# Tuning a minibinder against a Spiroplasma PPC domain protein

Target, a PPC domain-containing DNA-binding protein from an unclassified Spiroplasma: MKLKMLQSNVYALRLEVEEEIVSTLEKIMLEKQWGFCQIQGIGAVKNCTLGYYVLERQDYDWVTISEMLELTSAMGSIAWDAMNPNIPLVHCHITVGNSEHKPFAGHLKSADIALTGEFFITVVSKEKVFRKIIPPHNIKLWDLN

Starting design, an 80-residue minibinder: SFIDRLKDALRRYLARLDGPDGDSERRLLRSLIEGDSPRDRRLAVIYAAIQAEHYGIAAPQGDSPEAAYRALSAVLDRRQ

Predicted complex (target, then binder):
């Protein structure tokens, strides 16, 4: 990957072939020790795993699409785990398009870069912002208190 | 080498992680252990030192594989 500071709190990130989006963002966060980030980007991916949260089961349904897809939007944040404050947590939703221009969208679990990934990272806080399970929910949410 | 010993200590640490709250940490650790780039090795050292300090064993300053290995091993030997 290539990372370039554009302003004091704004970076351009170019992901390279075979890099996995979520783990690469986690590694950047671990190295930089930023408090809280907003992310957005585009590119091309393969082996994309998307989730849909099924409310009545309180759990995700996952699908993996092995073929190359256009990454037409990625939007999300990088925070920290309240239970283990040194673990970055990427929360990102994406839309992808296949060779027939049909869209698929969901919660990003993982996707490998097939050509390039072009992201902006905005560091929005010096202080760590945490995610934790807040009842009655069973998924980690921003703890803004 | 101390980086190999550190990766073995990280595998032992990974094996101790339980429950759904540990899923993100387990995935990150697997990526650092399985990675062989200079960046992955540096991050493995950094992560081990940070986690050792989180559990109360300070590592000496610097990105030493030996220092990180010794600190993490001390955490593992404490029986939590």
């Amino acid at each position: 990957m290539k990372l370039k500071m554009l302003q004091s709190n704004v970076y351009a990130l170019r992901l390279e072939v075979e890099e996995e989006i979520v783990s690469t963002l986690e590694k950047i966060m671990l190295e930089k020790q930023w408090g809280f980030c907003q992310i957005q980007g585009i590119g091309a991916v393969k082996n994309c795993t998307l989730g849909y949260y099924v409310l009545e089961r309180q759990d995700y349904d996952w699908v993996t699409i092995s073929e190359m897809l256009e990454l037409t939007s990625a939007m999300g944040s990088i925070a920290w785990d309240a239970m283990n404050p040194n673990i970055p947590l990427v929360h990102c939703h994406i839309t992808v398009g296949n060779s027939e221009h049909k869209p698929f969208a969901g919660h990003l679990k993982s996707a490998d870069i097939a050509l390039t990934g072009e992201f902006f990272i905005t560091v929005v806080s010096k202080e760590k912002v945490f995610r934790k399970i807040i009842p009655p929910h069973n998924i980690k949410l921003w703890d803004l208190n | 080498s101390f980086i190999d010993r550190l990766k073995d200590a990280l595998r032992r640490y990974l094996a101790r992680l339980d429950g759904p709250d540990g899923d993100s940490e387990r995935r990150l650790l697997r990526s650092l252990i399985e990675g062989d780039s200079p960046r992955d090795r540096r991050l493995a050292v950094i992560y081990a030192a940070i986690q050792a300090e989180h559990y109360g064993i300070a590592a000496p300053q610097g990105d030493s594989p030996e220092a990180a290995y010794r600190a993490l091993s001390a955490v593992l030997d404490r029986r939590q």

The binder's second and third helices lie against a target helix bearing Glu26, Lys27, Leu30 and Glu31, and a target loop running from Asn84 to Ile87. All structures here are computed, as is every verdict on whether binding strengthens, weakens or holds.

Each trial modifies the reference, the best design so far. Residues belong to the binder unless assigned to the target.

## Trial 1: Glu25 to Trp, Ser31 to Val

Q: Glu25 hydrogen-bonds to target Asn84 and rests on target Ile87, while Ser31 hydrogen-bonds to target Lys27. What happens when both become hydrophobic?

A: Predicted affinity falls sharply, and no reliable binding pose emerges. Neither new side chain can accept a hydrogen bond, which may explain the loss.

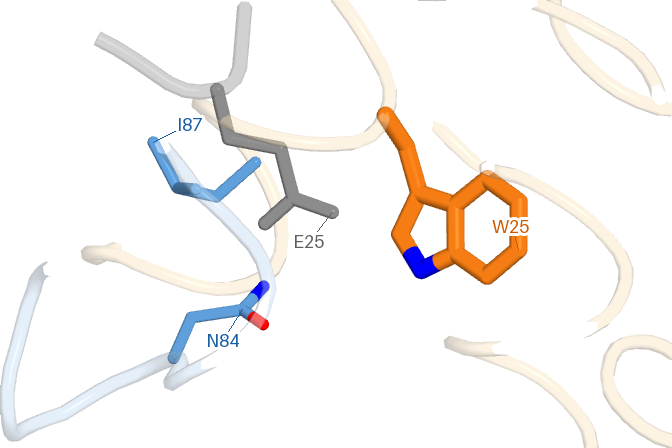
Glu25 to Trp, overlaid on the reference pose near target Asn84 and Ile87, with the old side chain gray, the new one orange and target residues blue. These views use one predicted model apiece and draw its polar contacts as dashes; the discussion ignores those that don't recur across predictions.

## Trial 2: Arg39 to Phe, Ile50 to Gly, His54 to Phe

Q: Arg39 forms a salt bridge with target Glu31, Ile50 touches target Asn86, and His54 touches target Pro85. How do two phenylalanines and a glycine compare?

A: Predicted affinity rises, making this the reference. Phe39 lies against the target's Met1, Lys27 and Glu31, and Phe54 against its Asn84 and Pro85. The Gly50 backbone hydrogen-bonds to target Asn86, although Asp21 loses a backbone bond to target Lys140. The rings probably bury useful surface, since even charged residues have nonpolar stems, while glycine may let the loop approach.

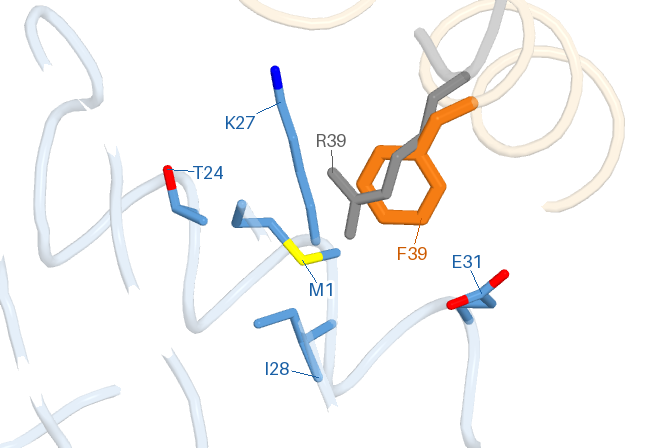
Arg39 to Phe, with target Met1, Thr24, Lys27, Ile28 and Glu31.

## Trial 3: Arg27 to Ser, Phe39 to Tyr, Phe54 to Asn

Q: Arg27 pairs with target Glu26, Phe39 covers the target helix, and Phe54 covers the target loop. What does hydrogen-bonding capacity do in their place?

A: Predicted affinity falls. Tyr39 bonds to the target's Glu31 and Lys27 backbone, and Asn54 to target Asn84, but Ser27 makes no lasting contact. The new bonds may not repay the lost salt bridge and ring, as polar groups must shed water to form them.

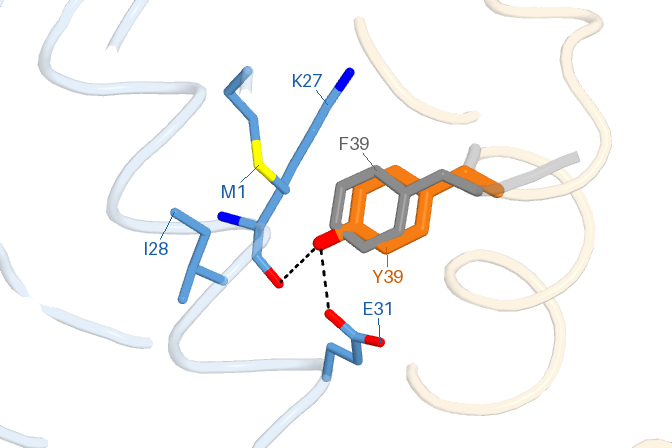
Phe39 to Tyr, with target Met1, Lys27, Ile28 and Glu31.

## Trial 4: Arg27 to Phe, Phe39 to Asp, Phe54 to Tyr

Q: Again Arg27 starts on target Glu26, Phe39 beside target Glu31, and Phe54 on target Pro85. How does this combination fare?

A: Predicted affinity falls steeply, with no dependable model of the complex. Repulsion between Asp39 and target Glu31 is one plausible cause.

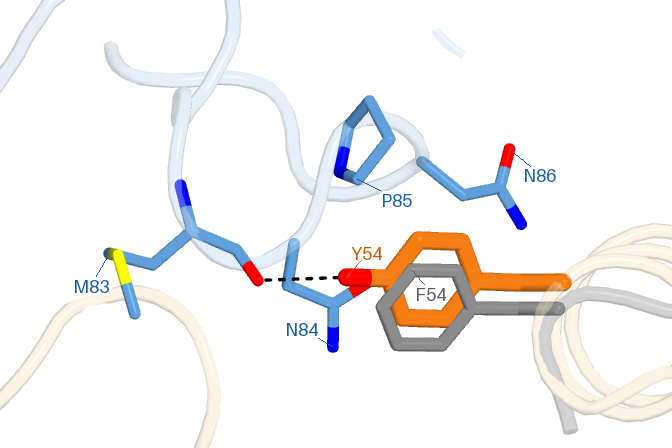
Phe54 to Tyr, with target Met83, Asn84, Pro85 and Asn86.

## Trial 5: Arg27 to Ile, Gln51 to Asn

Q: Arg27 reaches target Glu26, and Gln51 hydrogen-bonds to target Asn86. What follows from shortening both?

A: Predicted affinity falls a long way, and the binder's placement becomes uncertain. Isoleucine cannot form the salt bridge, and asparagine may not reach the loop.

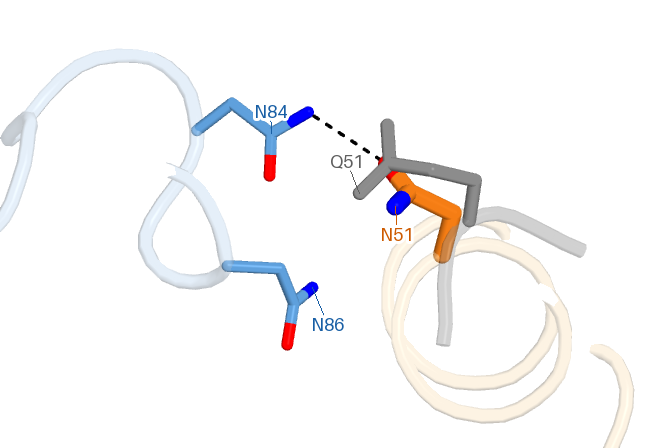
Gln51 to Asn, with target Asn84 and Asn86.

## Trial 6: Arg27 to His, Leu43 to Val

Q: Arg27 pairs with target Glu26, while Leu43 sits against the target's Lys27, Leu30 and Glu31. What do smaller residues do here?

A: Predicted affinity rises, and both substitutions carry forward. His27 hydrogen-bonds to target Glu20, and Val43 keeps the target's Lys27 and Leu30. Leu28 now touches target Glu26 and Phe39 reaches target Ile28, while Tyr47 and Gln51 release target Asn86. Valine may let the helices settle closer, though its effect cannot be separated from histidine's.

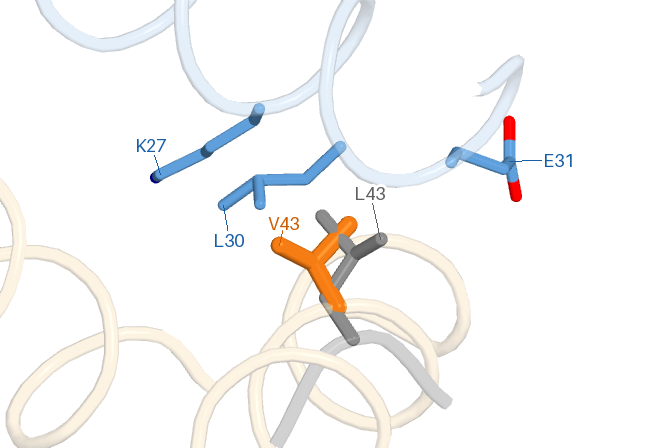
Leu43 to Val, with target Lys27, Leu30 and Glu31.

## Trial 7: Glu25 to Val, Phe39 to Gln, Arg42 to Ser

Q: Glu25 touches target Ile87, Phe39 spans the target's Met1, Lys27, Ile28 and Glu31, and Arg42 forms a salt bridge with that glutamate. What is the effect of replacing them?

A: A large fall in predicted affinity follows. Val25 still touches target Ile87, but Gln39 offers only a hydrogen bond to target Glu31, and Ser42 disengages. Losing both the ring and the charge pair is the likely cost.

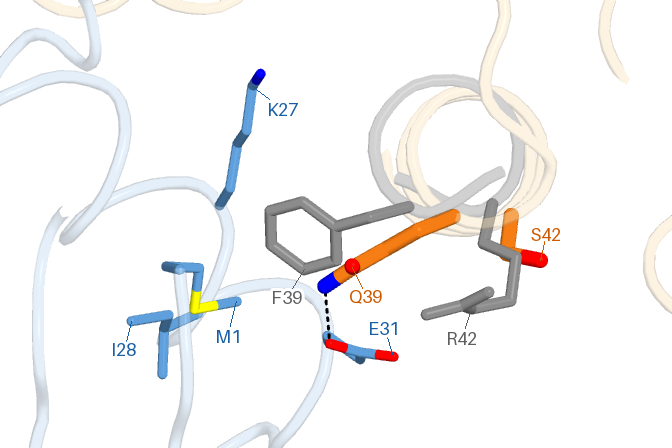
Phe39 to Gln and Arg42 to Ser, with target Met1, Lys27, Ile28 and Glu31.

## Trial 8: Arg30 to Gln, Pro65 to Val, Ala74 to Arg

Q: Arg30, in the second helix, and Pro65 and Ala74, in the fourth, have no stable target contacts. Does changing them matter?

A: Predicted affinity holds about level, so the reference stays. The new residues also remain off the target, which probably explains the tolerance.

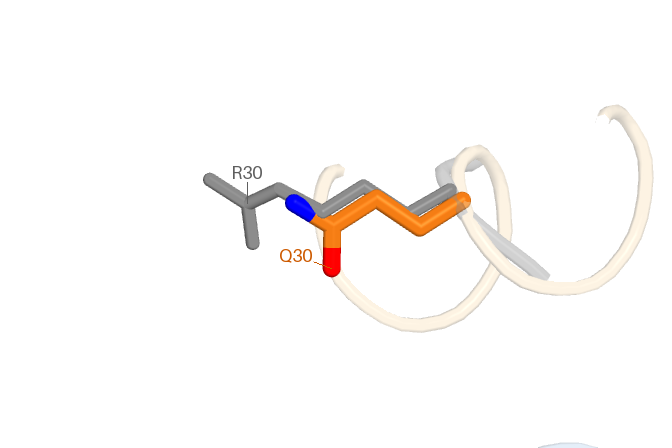
Arg30 to Gln, with no target residue near enough to draw.

## Trial 9: Glu25 to Lys, Leu32 to Phe, Phe39 to His

Q: Glu25 rests on target Ile87, while Leu32 and Phe39 both touch target Lys27. What comes of a charge reversal and two different rings?

A: Predicted affinity falls heavily, leaving no trustworthy pose. Phe32 might crowd target Lys27, and His39 offers less hydrophobic surface, but the cause is unresolved.

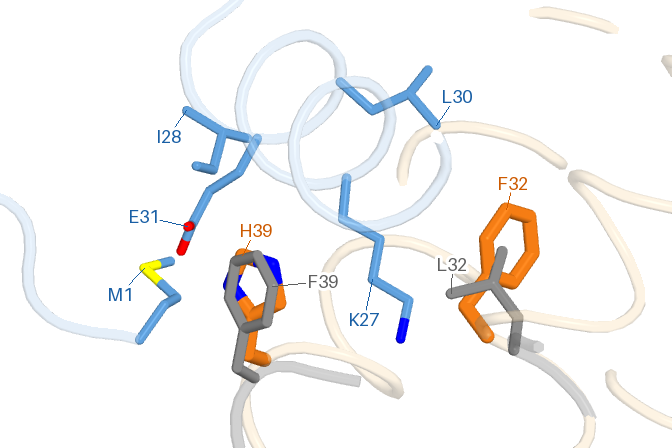
Phe39 to His and Leu32 to Phe, with target Met1, Lys27, Ile28, Leu30 and Glu31.

## Trial 10: Asp23 to Asn, Phe39 to Gln, Val43 to Ile

Q: Asp23 has no regular partner, Phe39 covers the patch around target Ile28, and Val43 meets the target's Lys27 and Leu30. How do these replacements perform?

A: Predicted affinity falls markedly. Asn23 gains target Lys109 and Ile43 gains target Glu31, yet Gln39 again trades broad packing for a hydrogen bond. With Arg42 intact this time, suspicion of the missing ring grows.

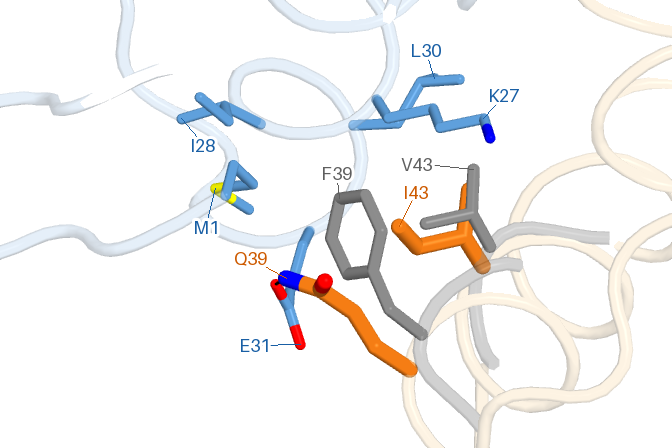
Phe39 to Gln and Val43 to Ile, with target Met1, Lys27, Ile28, Leu30 and Glu31.

## Trial 11: Ser31 to Ile, Asp40 to Trp

Q: Both residues engage target Lys27, Ser31 through a hydrogen bond and Asp40 through a salt bridge. What if bulky hydrophobic groups take over?

A: Predicted affinity falls drastically, without a credible bound arrangement. The lysine's charged tip would lose both partners, and burying an unpaired charge is usually costly.

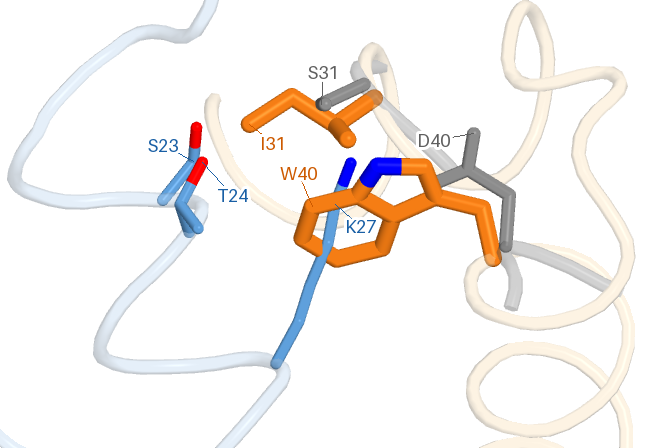
Asp40 to Trp and Ser31 to Ile, overlaid on the reference pose near target Ser23, Thr24 and Lys27.

## Trial 12: Tyr13 to Gly, Phe39 to Gly, Asp40 to Pro

Q: Tyr13 grazes target Asn84, Phe39 lies on the target helix, and Asp40 pairs with target Lys27. What do glycine and proline bring?

A: Predicted affinity falls far, and no pose is convincing. Beyond removing contacts, these residues tend to destabilize helices, so the fold itself may suffer.

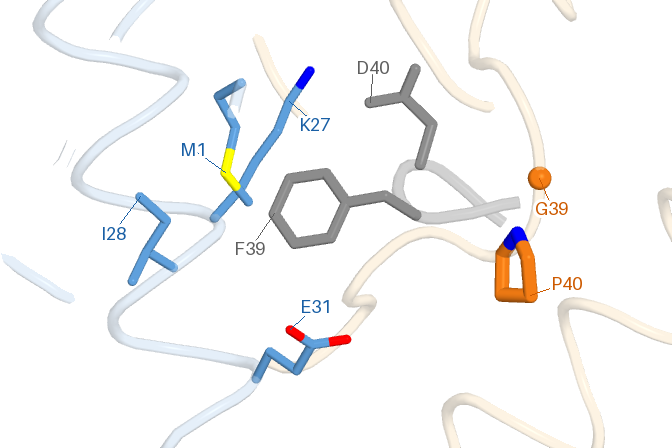
Phe39 to Gly and Asp40 to Pro, overlaid on the reference pose near target Met1, Lys27, Ile28 and Glu31.

## Trial 13: Glu25 to Met, Leu32 to Met, Tyr47 to Leu

Q: Glu25 touches target Ile87, Leu32 touches target Lys27, and Tyr47 bridges the target's Leu30 and Ile87. How do aliphatic replacements compare?

A: Predicted affinity falls substantially. The methionines keep their predecessors' contacts, but Leu47 loses target Ile87, and His27 loses its bond to target Glu20. Leucine may be too short to link helix and loop, though removing Glu25's charge could also matter.

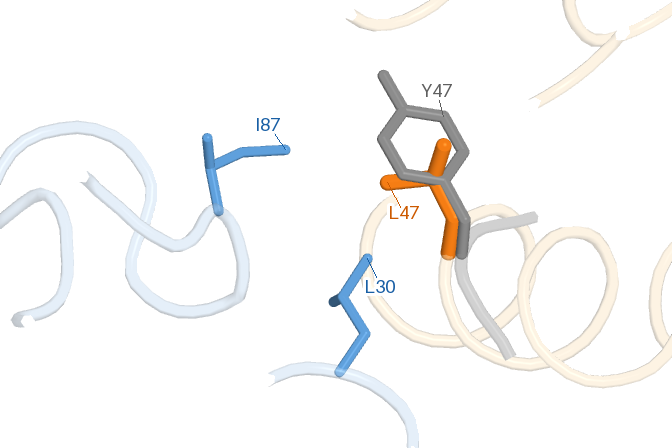
Tyr47 to Leu, with target Leu30 and Ile87.

## Trial 14: Leu28 to Val, Gly50 to Asn, Phe54 to Thr

Q: Leu28 contacts the target's Glu26 and Leu30, Gly50 bonds through its backbone to target Asn86, and Phe54 covers the target's Asn84 and Pro85. Which way does this trial go?

A: Predicted affinity falls. Val28 shifts to target Ile87, Asn50 keeps the backbone bond, and Thr54 hydrogen-bonds to target Asn86 but leaves target Pro85. Reduced hydrophobic cover on both helix and loop is a reasonable explanation.

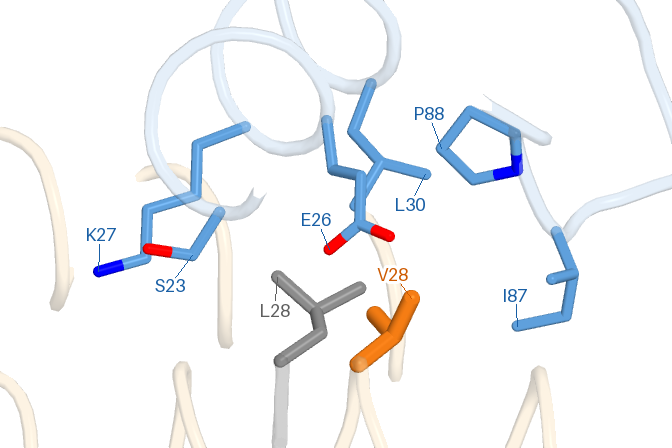
Leu28 to Val, with target Ser23, Glu26, Lys27, Leu30, Ile87 and Pro88.

## Trial 15: Ser24 to Thr, Phe54 to Leu

Q: Ser24 hydrogen-bonds to target Glu26, and Phe54 lies on the target's Asn84 and Pro85. What happens with threonine and leucine?

A: Predicted affinity is essentially unchanged, and the reference stands. Thr24 touches target Ile87, and Leu54 retains target Pro85. This suggests that hydrophobic cover at position 54 need not be aromatic.

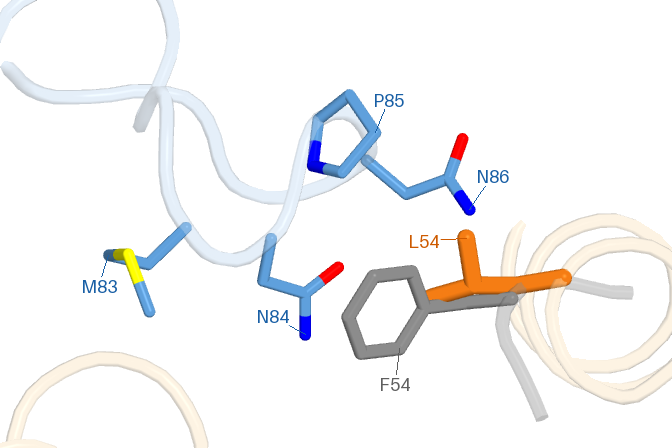
Phe54 to Leu, with target Met83, Asn84, Pro85 and Asn86.

## Trial 16: Gly22 to His, His27 to Arg, Arg79 to Met

Q: Gly22 and Arg79 sit clear of the target, while His27 bonds to target Glu20. What results when arginine returns alongside these other substitutions?

A: Predicted affinity rises, giving a new reference. Arg27 now lies along the target's Lys109 and Ser110, bonding to the Lys109 backbone, and Ile46 touches target Leu30. His22 and Met79 make no persistent contact, so arginine's reach to this strand is the likeliest contributor, though indirect effects remain possible.

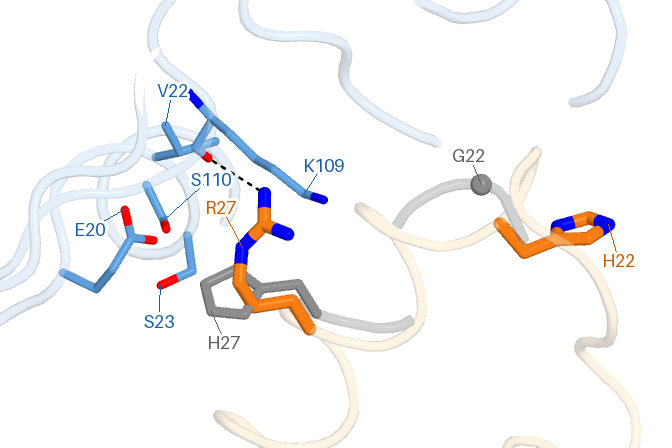
His27 to Arg and Gly22 to His, with target Glu20, Val22, Ser23, Lys109 and Ser110.

## Trial 17: Ala9 to Val, Val43 to Leu, Phe54 to Tyr

Q: Ala9 is away from the interface, Val43 meets the target's Lys27 and Leu30, and Phe54 covers its Met83, Asn84 and Pro85. What does slightly enlarging each do?

A: Predicted affinity falls sharply. Leu43 reaches target Glu31 and Tyr54 bonds to the target's Met83 backbone. However, Arg27 swaps its bond to target Lys109 for target Glu26, which Ser24 and Leu28 release. The extra bulk may shift the binder and unseat its second helix.

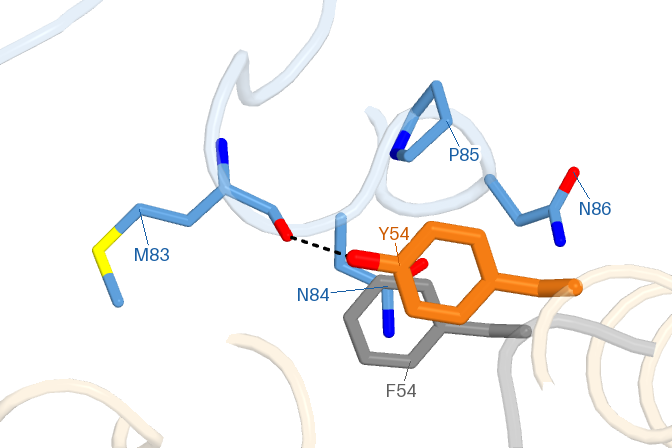
Phe54 to Tyr, with target Met83, Asn84, Pro85 and Asn86.

## The resulting design

The best design comes from trial 16, with predicted affinity far above the start and a confidently modelled interface. It carries Gly22 to His, Arg39 to Phe, Leu43 to Val, Ile50 to Gly, His54 to Phe and Arg79 to Met.

Final sequence: SFIDRLKDALRRYLARLDGPDHDSERRLLRSLIEGDSPFDRRVAVIYAAGQAEFYGIAAPQGDSPEAAYRALSAVLDRMQ

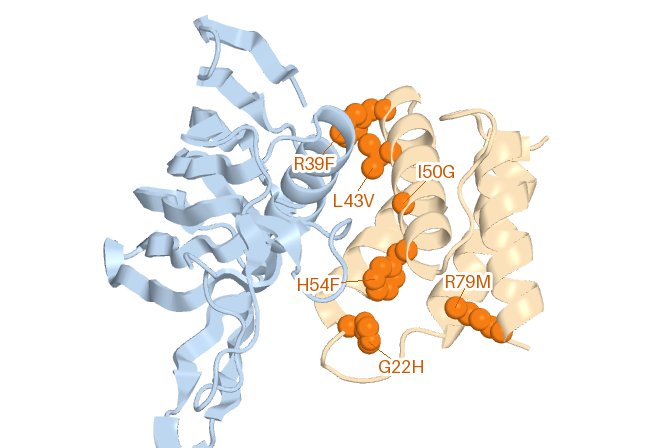
The final complex, with the target pale blue, the binder pale orange and side chains that differ from the start as orange spheres.

## What this target wants

Since substitutions always came in groups, these preferences are inferences. On the target helix, the predictions favor Phe39 over the Met1 and Ile28 patch, a compact Val43, and polar partners for the charges: Ser31 and Asp40 for target Lys27, and Arg42 for target Glu31.

Toward the target loop, they favor Tyr47 spanning the target's Leu30 and Ile87, Gly50 beside its Asn86, and Phe or Leu at position 54 over its Pro85. Arg27 suits the target strand at Lys109, and every variant replacing Glu25 fared much worse.

The predictions argue against trading hydrophobic packing at positions 39 and 54 for hydrogen bonds, enlarging Val43, stripping target Lys27 of its polar partners, or putting proline in the third helix.